The starting design was an 81-residue helical minibinder, and it had no settled way of sitting on its target, a DUF4365 domain-containing protein: the two chains could not be placed together with any confidence.

Target sequence: MENKSCFHWIVRNNFDDADFWLVNKGSLKDLGNPVKQFQPYYTGLKCPVLILPEYGYYLCVYFQQIGVWRKYAIGATNYQSLRITDIRRIFNELSQQHSMQYNGGINVKITY

Starting binder sequence: MREKIKYLLNVKDGENAEKVFGAIMELIDEMLNAESEEEFEKYVKKLREVARKKPMLAFLAAVIEKAIKEYKEKLEKEKEQ

The predicted pose of the binder on its target:
């Protein structure tokens, strides 16, 4: 099984050992909402060691509120989805940024 | 700004996450409504200090960068008007 890293977010579907999960299907208003109940098709997230899961949860609440996921939504008007590859891209960028910040510099810009 | 920054600099492990993130979100709202770019940059500097000094708030780096992007987009829209 994967070990928790200091800087790296782990992003997987069917991830029952995750800290929390993102809604990745449904209406646009719900896409990206973090939930605390496992579903095989939700995208699960495991926070880096540096980030308590509760703080990671609220970070994702914030991201959803400011519309981070809007441009990644695909599908019909009343049934849209987020691809895990787009979710993974965002959290990979966060992982890199955490590493840069911990090592004493914040020189990397986040691209949504 | 000063009271919320001081609070975040003194946060200990086990502090209520909703309270901590509430303070962060208030600071972000204040900085996005700054009257000048100079005031906005003061918030960025102080929040980066918090992120640097408090490893448990490492996620704050991502929040700061999103706030910077949002602020720049707001300024760009104002120029179009």
């Amino acid at each position: 099984m994967e070990n928790k890293s200091c800087f790296h977010w782990i992003v997987r579907n069917n991830f029952d050992d995750a800290d929390f999960w993102l809604v990745n299907k449904g209406s646009l208003k719900d896409l990206g909402n973090p939930v605390k109940q496992f579903q095989p098709y939700y995208t699960g997230l495991k926070c880096p060691v540096l980030i308590l899961p509760e703080y990671g949860y609220y970070l994702c609440v914030y991201f959803q509120q400011i519309g981070v996921w809007r441009k990644y939504a695909i599908g019909a008007t009343n049934y849209q989805s987020l691809r895990i590859t787009d979710i993974r891209r965002i959290f990979n960028e966060l992982s890199q940024q955490h590493s840069m910040q911990y090592n004493g510099g914040i020189n990397v810009k986040i691209t949504y | 700004m000063r009271e919320k920054i001081k609070y975040l600099l003194n946060v200990k492990d086990g502090e209520n996450a909703e309270k901590v993130f509430g303070a962060i979100m208030e600071l972000i709202d204040e900085m996005l409504n700054a009257e000048s770019e100079e005031e906005f940059e003061k918030y960025v500097k102080k929040l980066r200090e918090v992120a640097r000094k408090k490893p448990m708030l490492a996620f704050l780096a991502a929040v700061i960068e999103k706030a910077i992007k949002e602020y720049k987009e707001k300024l760009e829209k104002e120029k179009e008007q």

All structures and effects on binding here were computed, judged from a predicted interface rather than measured. Each mutant was built on the template, meaning the best design up to that point, and compared with it.

The first mutant was V11S/V63F, and its predicted affinity stayed about the same. It made a binder loop more polar and put an aromatic ring on helix 4, but the placement remained too uncertain to read contacts from. The starting design stayed as the template.

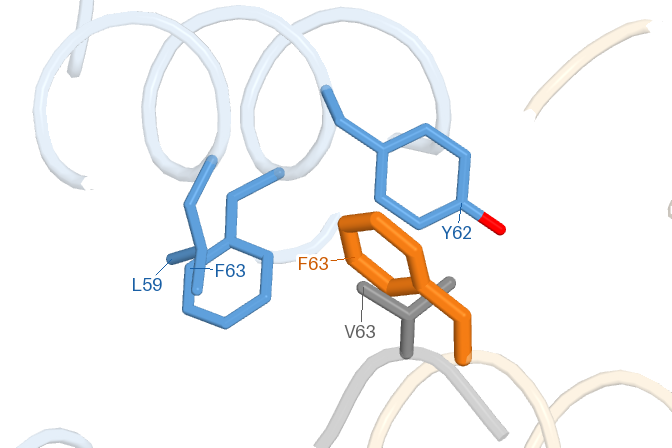
Binder edit V63F near target L59, Y62 and F63, with the old side chain in gray, the new one in orange and target residues in blue. Only one of the repeated predictions is pictured each time, with dashes for its possible hydrogen bonds; a bond that most other predictions lack is treated as absent in the text.

Swapping in A17L/R48K left the design a weaker predicted binder. Leucine added bulk to helix 2, while lysine preserved a positive charge on helix 3. With neither design reliably docked, there were no contacts to explain the decline, and both edits were dropped.

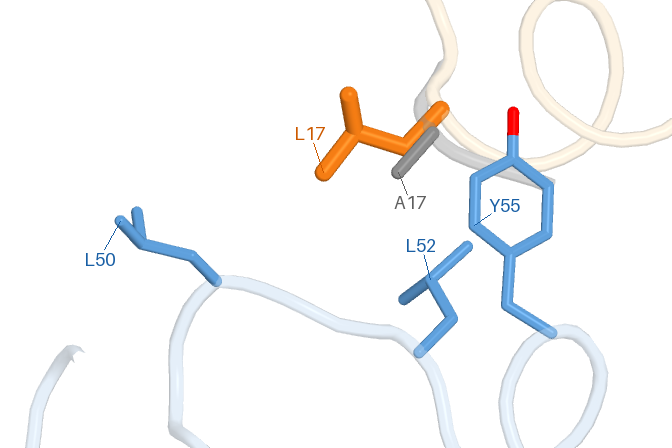
Binder edit A17L near target L50, L52 and Y55, with the old binder superimposed on the new pose.

The short version for F21L/A67F: likely far better binding. The binder now took up a definite position. Its L21, on helix 2, nestled among target Y55, Y58, L59 and Y62, and its F67, on helix 4, lay against target F63, I66 and V68. Leucine may have fitted between the tyrosines more easily than a rigid ring, while phenylalanine could reach a hydrophobic patch that alanine probably could not. The edits came together, so neither can be credited alone. This mutant became the template.

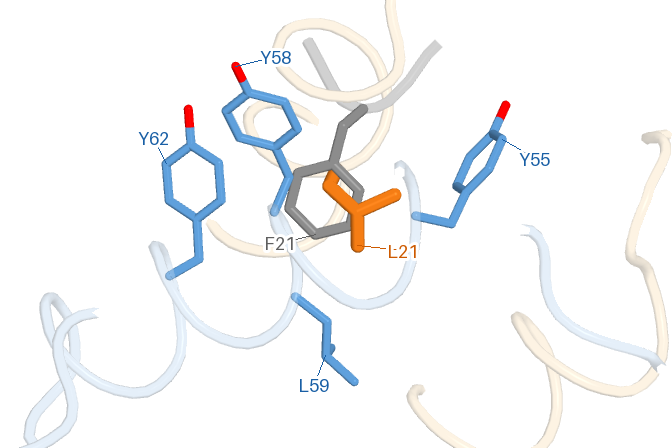
Binder edit F21L with target Y55, Y58, L59 and Y62.

Following A58S, the complex showed improved binding in the prediction. At the start of binder helix 4, alanine had simply rested against target Y102; serine kept that contact and added a hydrogen bond to target H98. Next door, binder F59 gained a backbone hydrogen bond to the same histidine and, along with L57, met target Y55. F59 also left target W9, and binder M25 left target F63 and I66. The small hydroxyl apparently anchored the helix well enough to outweigh those losses, and it was carried forward.

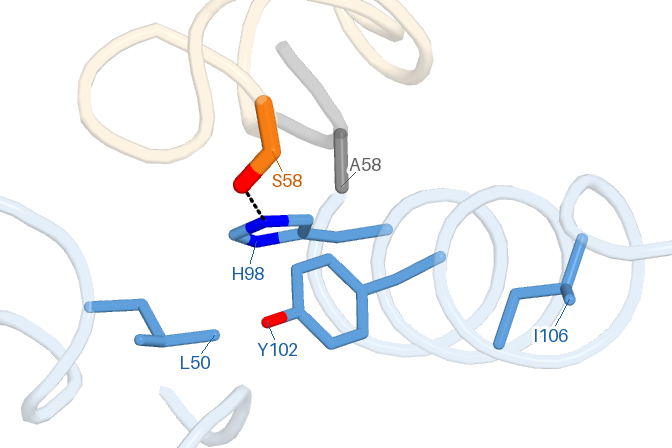
Binder edit A58S with target L50, H98, Y102 and I106.

Set against that template, S58T fell far short in predicted binding. Threonine touched target Q101 and Y102 but did not make serine's hydrogen bond to H98. The backbone bond from binder F59 to that histidine went too, as did the contact between binder A62 and target L94. A hydroxyl was still available, so I suspect the extra methyl kept it from lining up. Serine stayed.

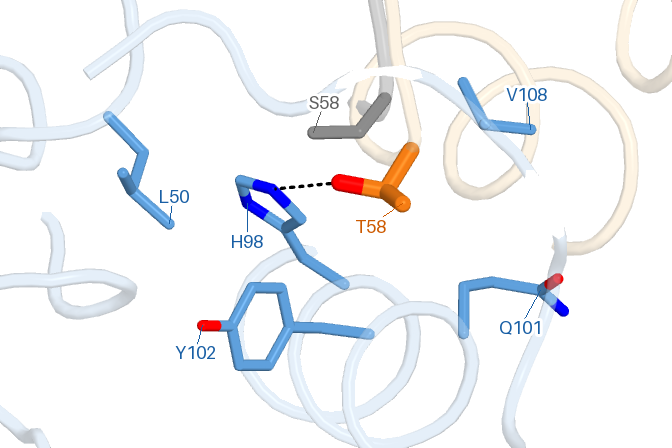
Binder edit S58T with target H98, Q101 and Y102.

Predicted affinity for the E18A/F59I mutant went down sharply. In the template, binder E18 on helix 2 leaned on target Y58, and F59 on helix 4 sat against target I51 and Y55 with its backbone bonded to H98. The mutant could no longer be placed reliably. A β-branched isoleucine may be a poor substitute for a flat ring, though trimming E18 could also have mattered. Neither edit was kept.

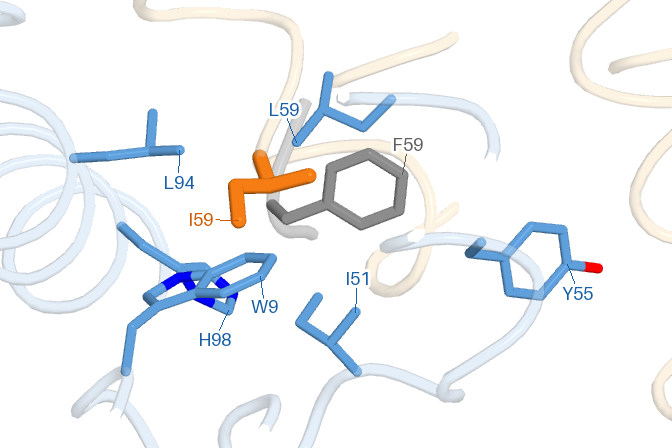
Binder edit F59I with target W9, I51, Y55, L59, L94 and H98.

Swapping in G22E/R48N gave a stronger predicted binder. On helix 2, E22 only grazed target Y62, as glycine had. On helix 3, N48 settled against target I106, where arginine had found no lasting partner. The binder also shifted: its G14 and A34 made backbone hydrogen bonds to target Y55 and Y112 respectively, and its E37 met Y112, while its M56 left Y55. The benefit may have come from this broader seating, which cannot be assigned to either edit alone. Both went into the template.

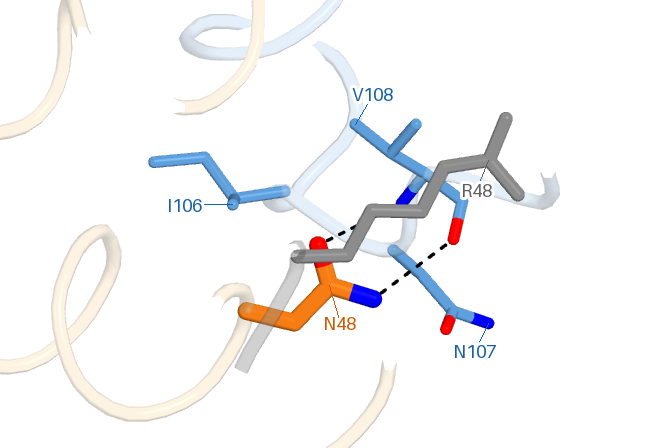
Binder edit R48N with target I106, N107 and V108.

For A62F, the short version was likely much worse binding. The alanine on binder helix 4 had sat close against target Q97 and H98, with a backbone hydrogen bond to Q101. Phenylalanine touched the same residues but lost the bond, and the binder moved, separating its L21 from target L59, its F59 from Y55 and its A34 from Y112. F59 found target W9, L94 and S95 instead, evidently poor compensation. The new ring probably wedged the helices apart, and it was discarded.

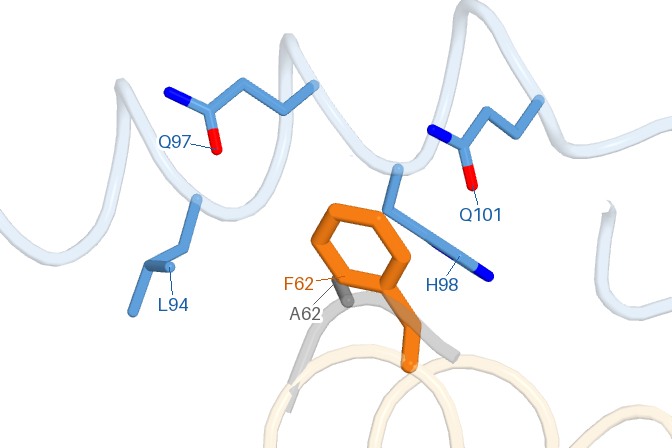
Binder edit A62F with target L94, Q97, H98 and Q101.

After A17K, modelled binding was badly impaired. Alanine on binder helix 2 had tucked against target E54, Y55 and Y58. Lysine lost Y58 and made no salt bridge with E54, despite the opposite charges. The backbone bonds from binder G14 and A34 also vanished, along with the contact of binder F40 with target I110. This spot seemed to suit close approach more than added charge, and alanine was retained.

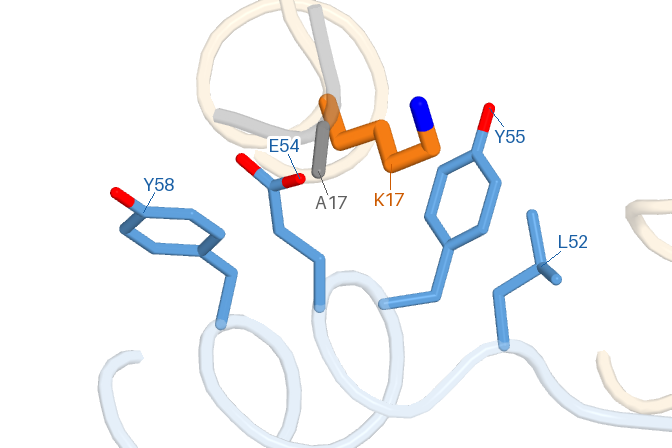
Binder edit A17K with target L52, E54, Y55 and Y58.

R52K/A62F underperformed the template by a wide margin in predicted binding. Neither arginine nor lysine at binder position 52, on helix 3, engaged the target consistently. F62 again lacked the backbone bond to target Q101, and the binder again moved, this time taking its L21 off both target Y55 and L59. Since A62F alone had done similar damage, it was the likely cause. The template stood.

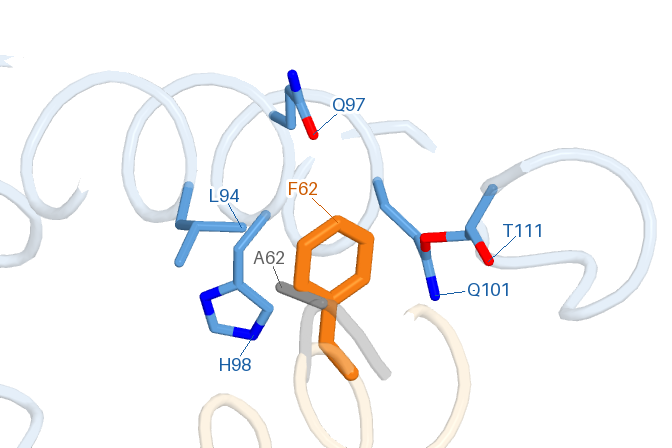
Binder edit A62F with target L94, Q97, H98, Q101 and T111.

Predicted affinity for Y71E was essentially unchanged. This position on binder helix 4 had no regular contact with the target as either tyrosine or glutamate, which probably explains why so large a chemical change mattered so little. Binder F40 picked up target V108 without evident benefit, and the edit was not adopted.

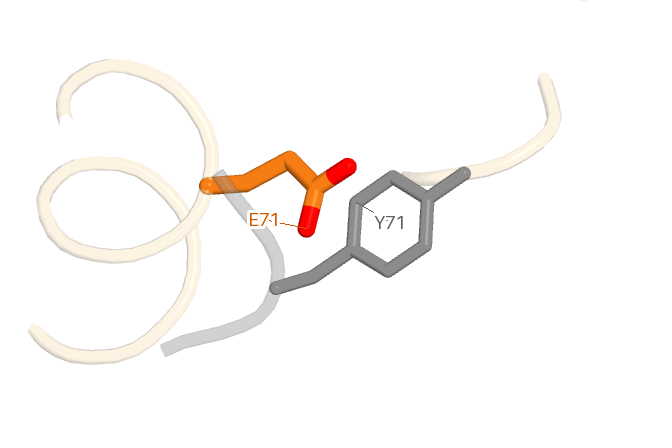
Binder edit Y71E, with no target residue near enough to be drawn.

Introducing F59Y/V63F made for a far weaker predicted binder. Both positions lay on binder helix 4, where F59 had fitted against target I51, Y55 and H98, and V63 against target L59. The mutant had no dependable placement, so its contacts could not be compared. Burying a hydroxyl at one site or crowding a ring into the other could each have spoiled this largely hydrophobic packing. Both edits were left behind.

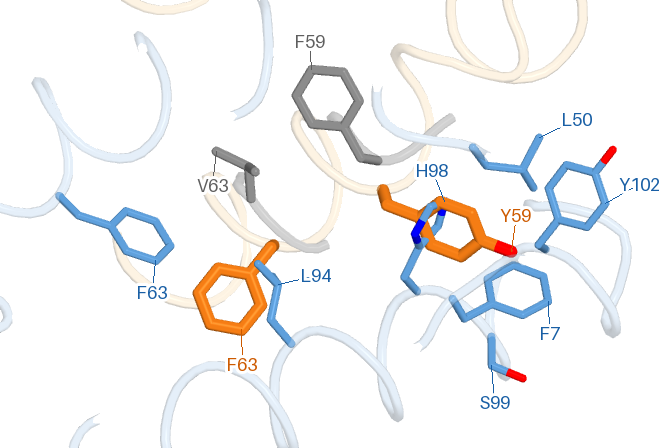
Binder edits F59Y/V63F, overlaid on the earlier design's pose, with target F7, L50, F63, L94, H98, S99 and Y102.

In short, P55E/A62M likely meant far worse binding. Binder P55, in the loop before helix 4, had only brushed target L50 and Y102, and glutamate lay more fully against Y102. M62 still touched target Q97 and Q101 but gave up H98 and the backbone bond to Q101. Binder S58 lost its bond to target H98, and gains such as a backbone bond from binder E18 to target Y62 did not compensate. Bulk at position 62 was again a plausible cause, though removing proline may also have loosened the loop. Neither edit was kept.

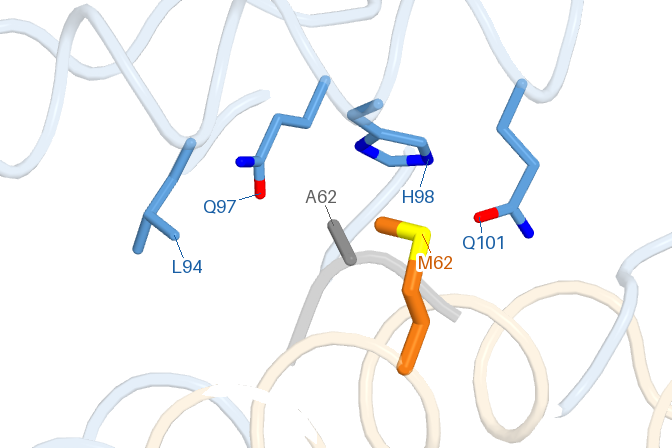
Binder edit A62M with target L94, Q97, H98 and Q101.

Following N48Q/E73R, the complex showed severely impaired computed binding. Glutamine on binder helix 3 lost asparagine's hold on target I106. On helix 4, E73 had formed a salt bridge with target K71, whereas arginine, sharing the lysine's charge, made no stable contact. The binder shifted, its A34 and E37 leaving target Y112 and its G14 losing the bond to target Y55. The template was unchanged.

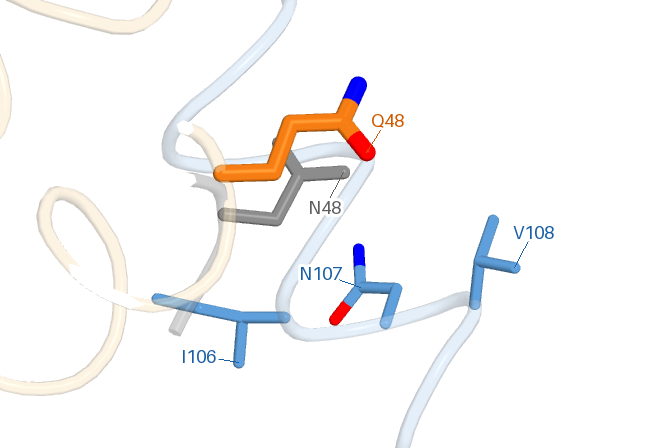
Binder edit N48Q with target I106, N107 and V108.

N48Q on its own also trailed the template in predicted binding, though by less. Glutamine merely skimmed target I106 and N107, and hydrogen bonds were lost from binder G14, A34 and E65 to target Y55, Y112 and Q101 respectively. The amide was the same, so the extra length was presumably at fault. The steeper fall of the double mutant suggested that reversing the charge of binder E73 carried a cost of its own. Asparagine stayed.

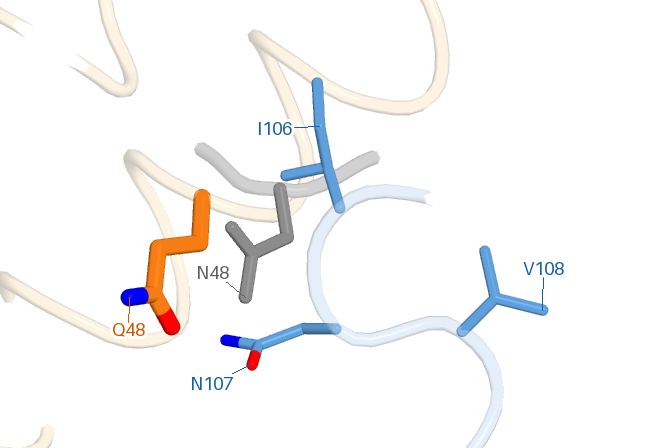
Binder edit N48Q, made alone, with target I106, N107 and V108.

Predicted affinity for E15Q/F59Y dropped steeply. Binder loop position 15 made only glancing contact with target Y55 before and after. Y59 still met target I51 and H98, but lost phenylalanine's packing against Y55 and the backbone bond to H98. That points to the added hydroxyl as a poor fit for this hydrophobic site, although F59Y was never tried alone. The mutant was set aside.

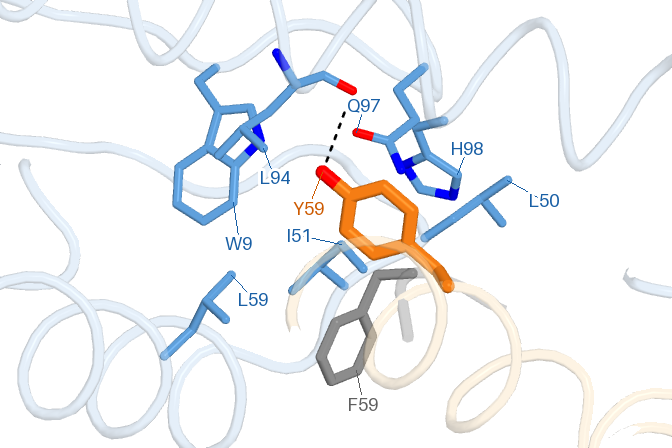
Binder edit F59Y with target W9, L50, I51, L59, L94, Q97 and H98.

Swapping in E22G/S58A, which restored two starting residues, left a much weaker predicted binder. Binder position 22 stayed at the fringe of target Y62 either way. A58, however, could not make serine's hydrogen bond to target H98 and scarcely reached Y102. Binder M56 also came off target L50 and L52, and binder G14 lost its bond to target Y55. Given the earlier gain from A58S alone, the missing hydroxyl probably mattered, though a contribution from E22 cannot be excluded. Neither reversion was kept.

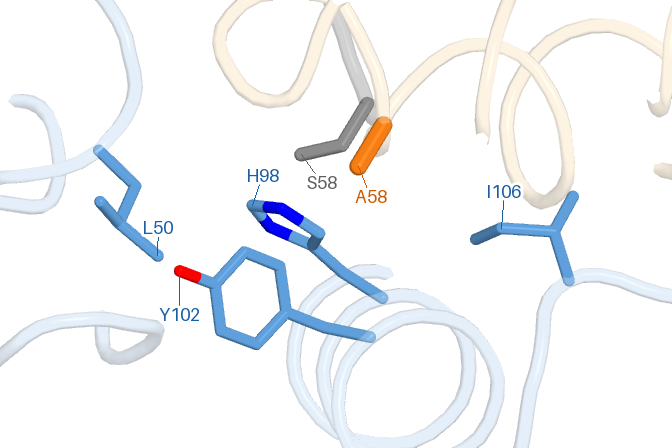
Binder edit S58A with target L50, H98, Y102 and I106.

The best design overall was therefore F21L/G22E/R48N/A58S/A67F, with a confidently modelled interface and far better predicted binding than the start.

Final binder sequence: MREKIKYLLNVKDGENAEKVLEAIMELIDEMLNAESEEEFEKYVKKLNEVARKKPMLSFLAAVIEKFIKEYKEKLEKEKEQ

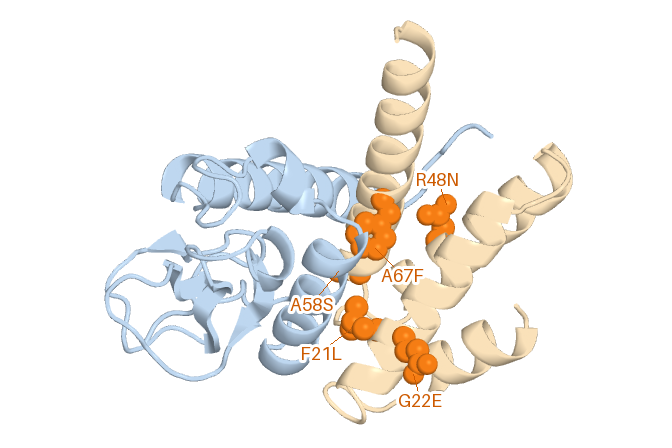
The whole final complex, with the target in pale blue, the binder in pale orange and side chains that differ from the start as orange spheres.

What the predictions favored, first, was hydrophobic cover for the target's helical face from Y55 to I66. Binder L21 sat among the tyrosines and F67 against target F63 and I66, a pair supported jointly, while binder F59 covered target I51, Y55 and H98, and V63 met target L59. Around that core they favored closely fitted polar residues on the binder: serine at 58 to hydrogen-bond with target H98, a short asparagine at 48 beside target I106, and probably an acid at 73 facing target K71. Backbone bonds from binder G14 and A34 to target Y55 and Y112 accompanied the best seating.

Where the helices came close, at binder positions 17 and 62, the predictions favored alanine. They argued against long or bulky side chains there, against adding a methyl to binder S58 or lengthening N48, and, on the less direct evidence of double mutants, against replacing F59 with isoleucine or tyrosine or giving position 73 a positive charge.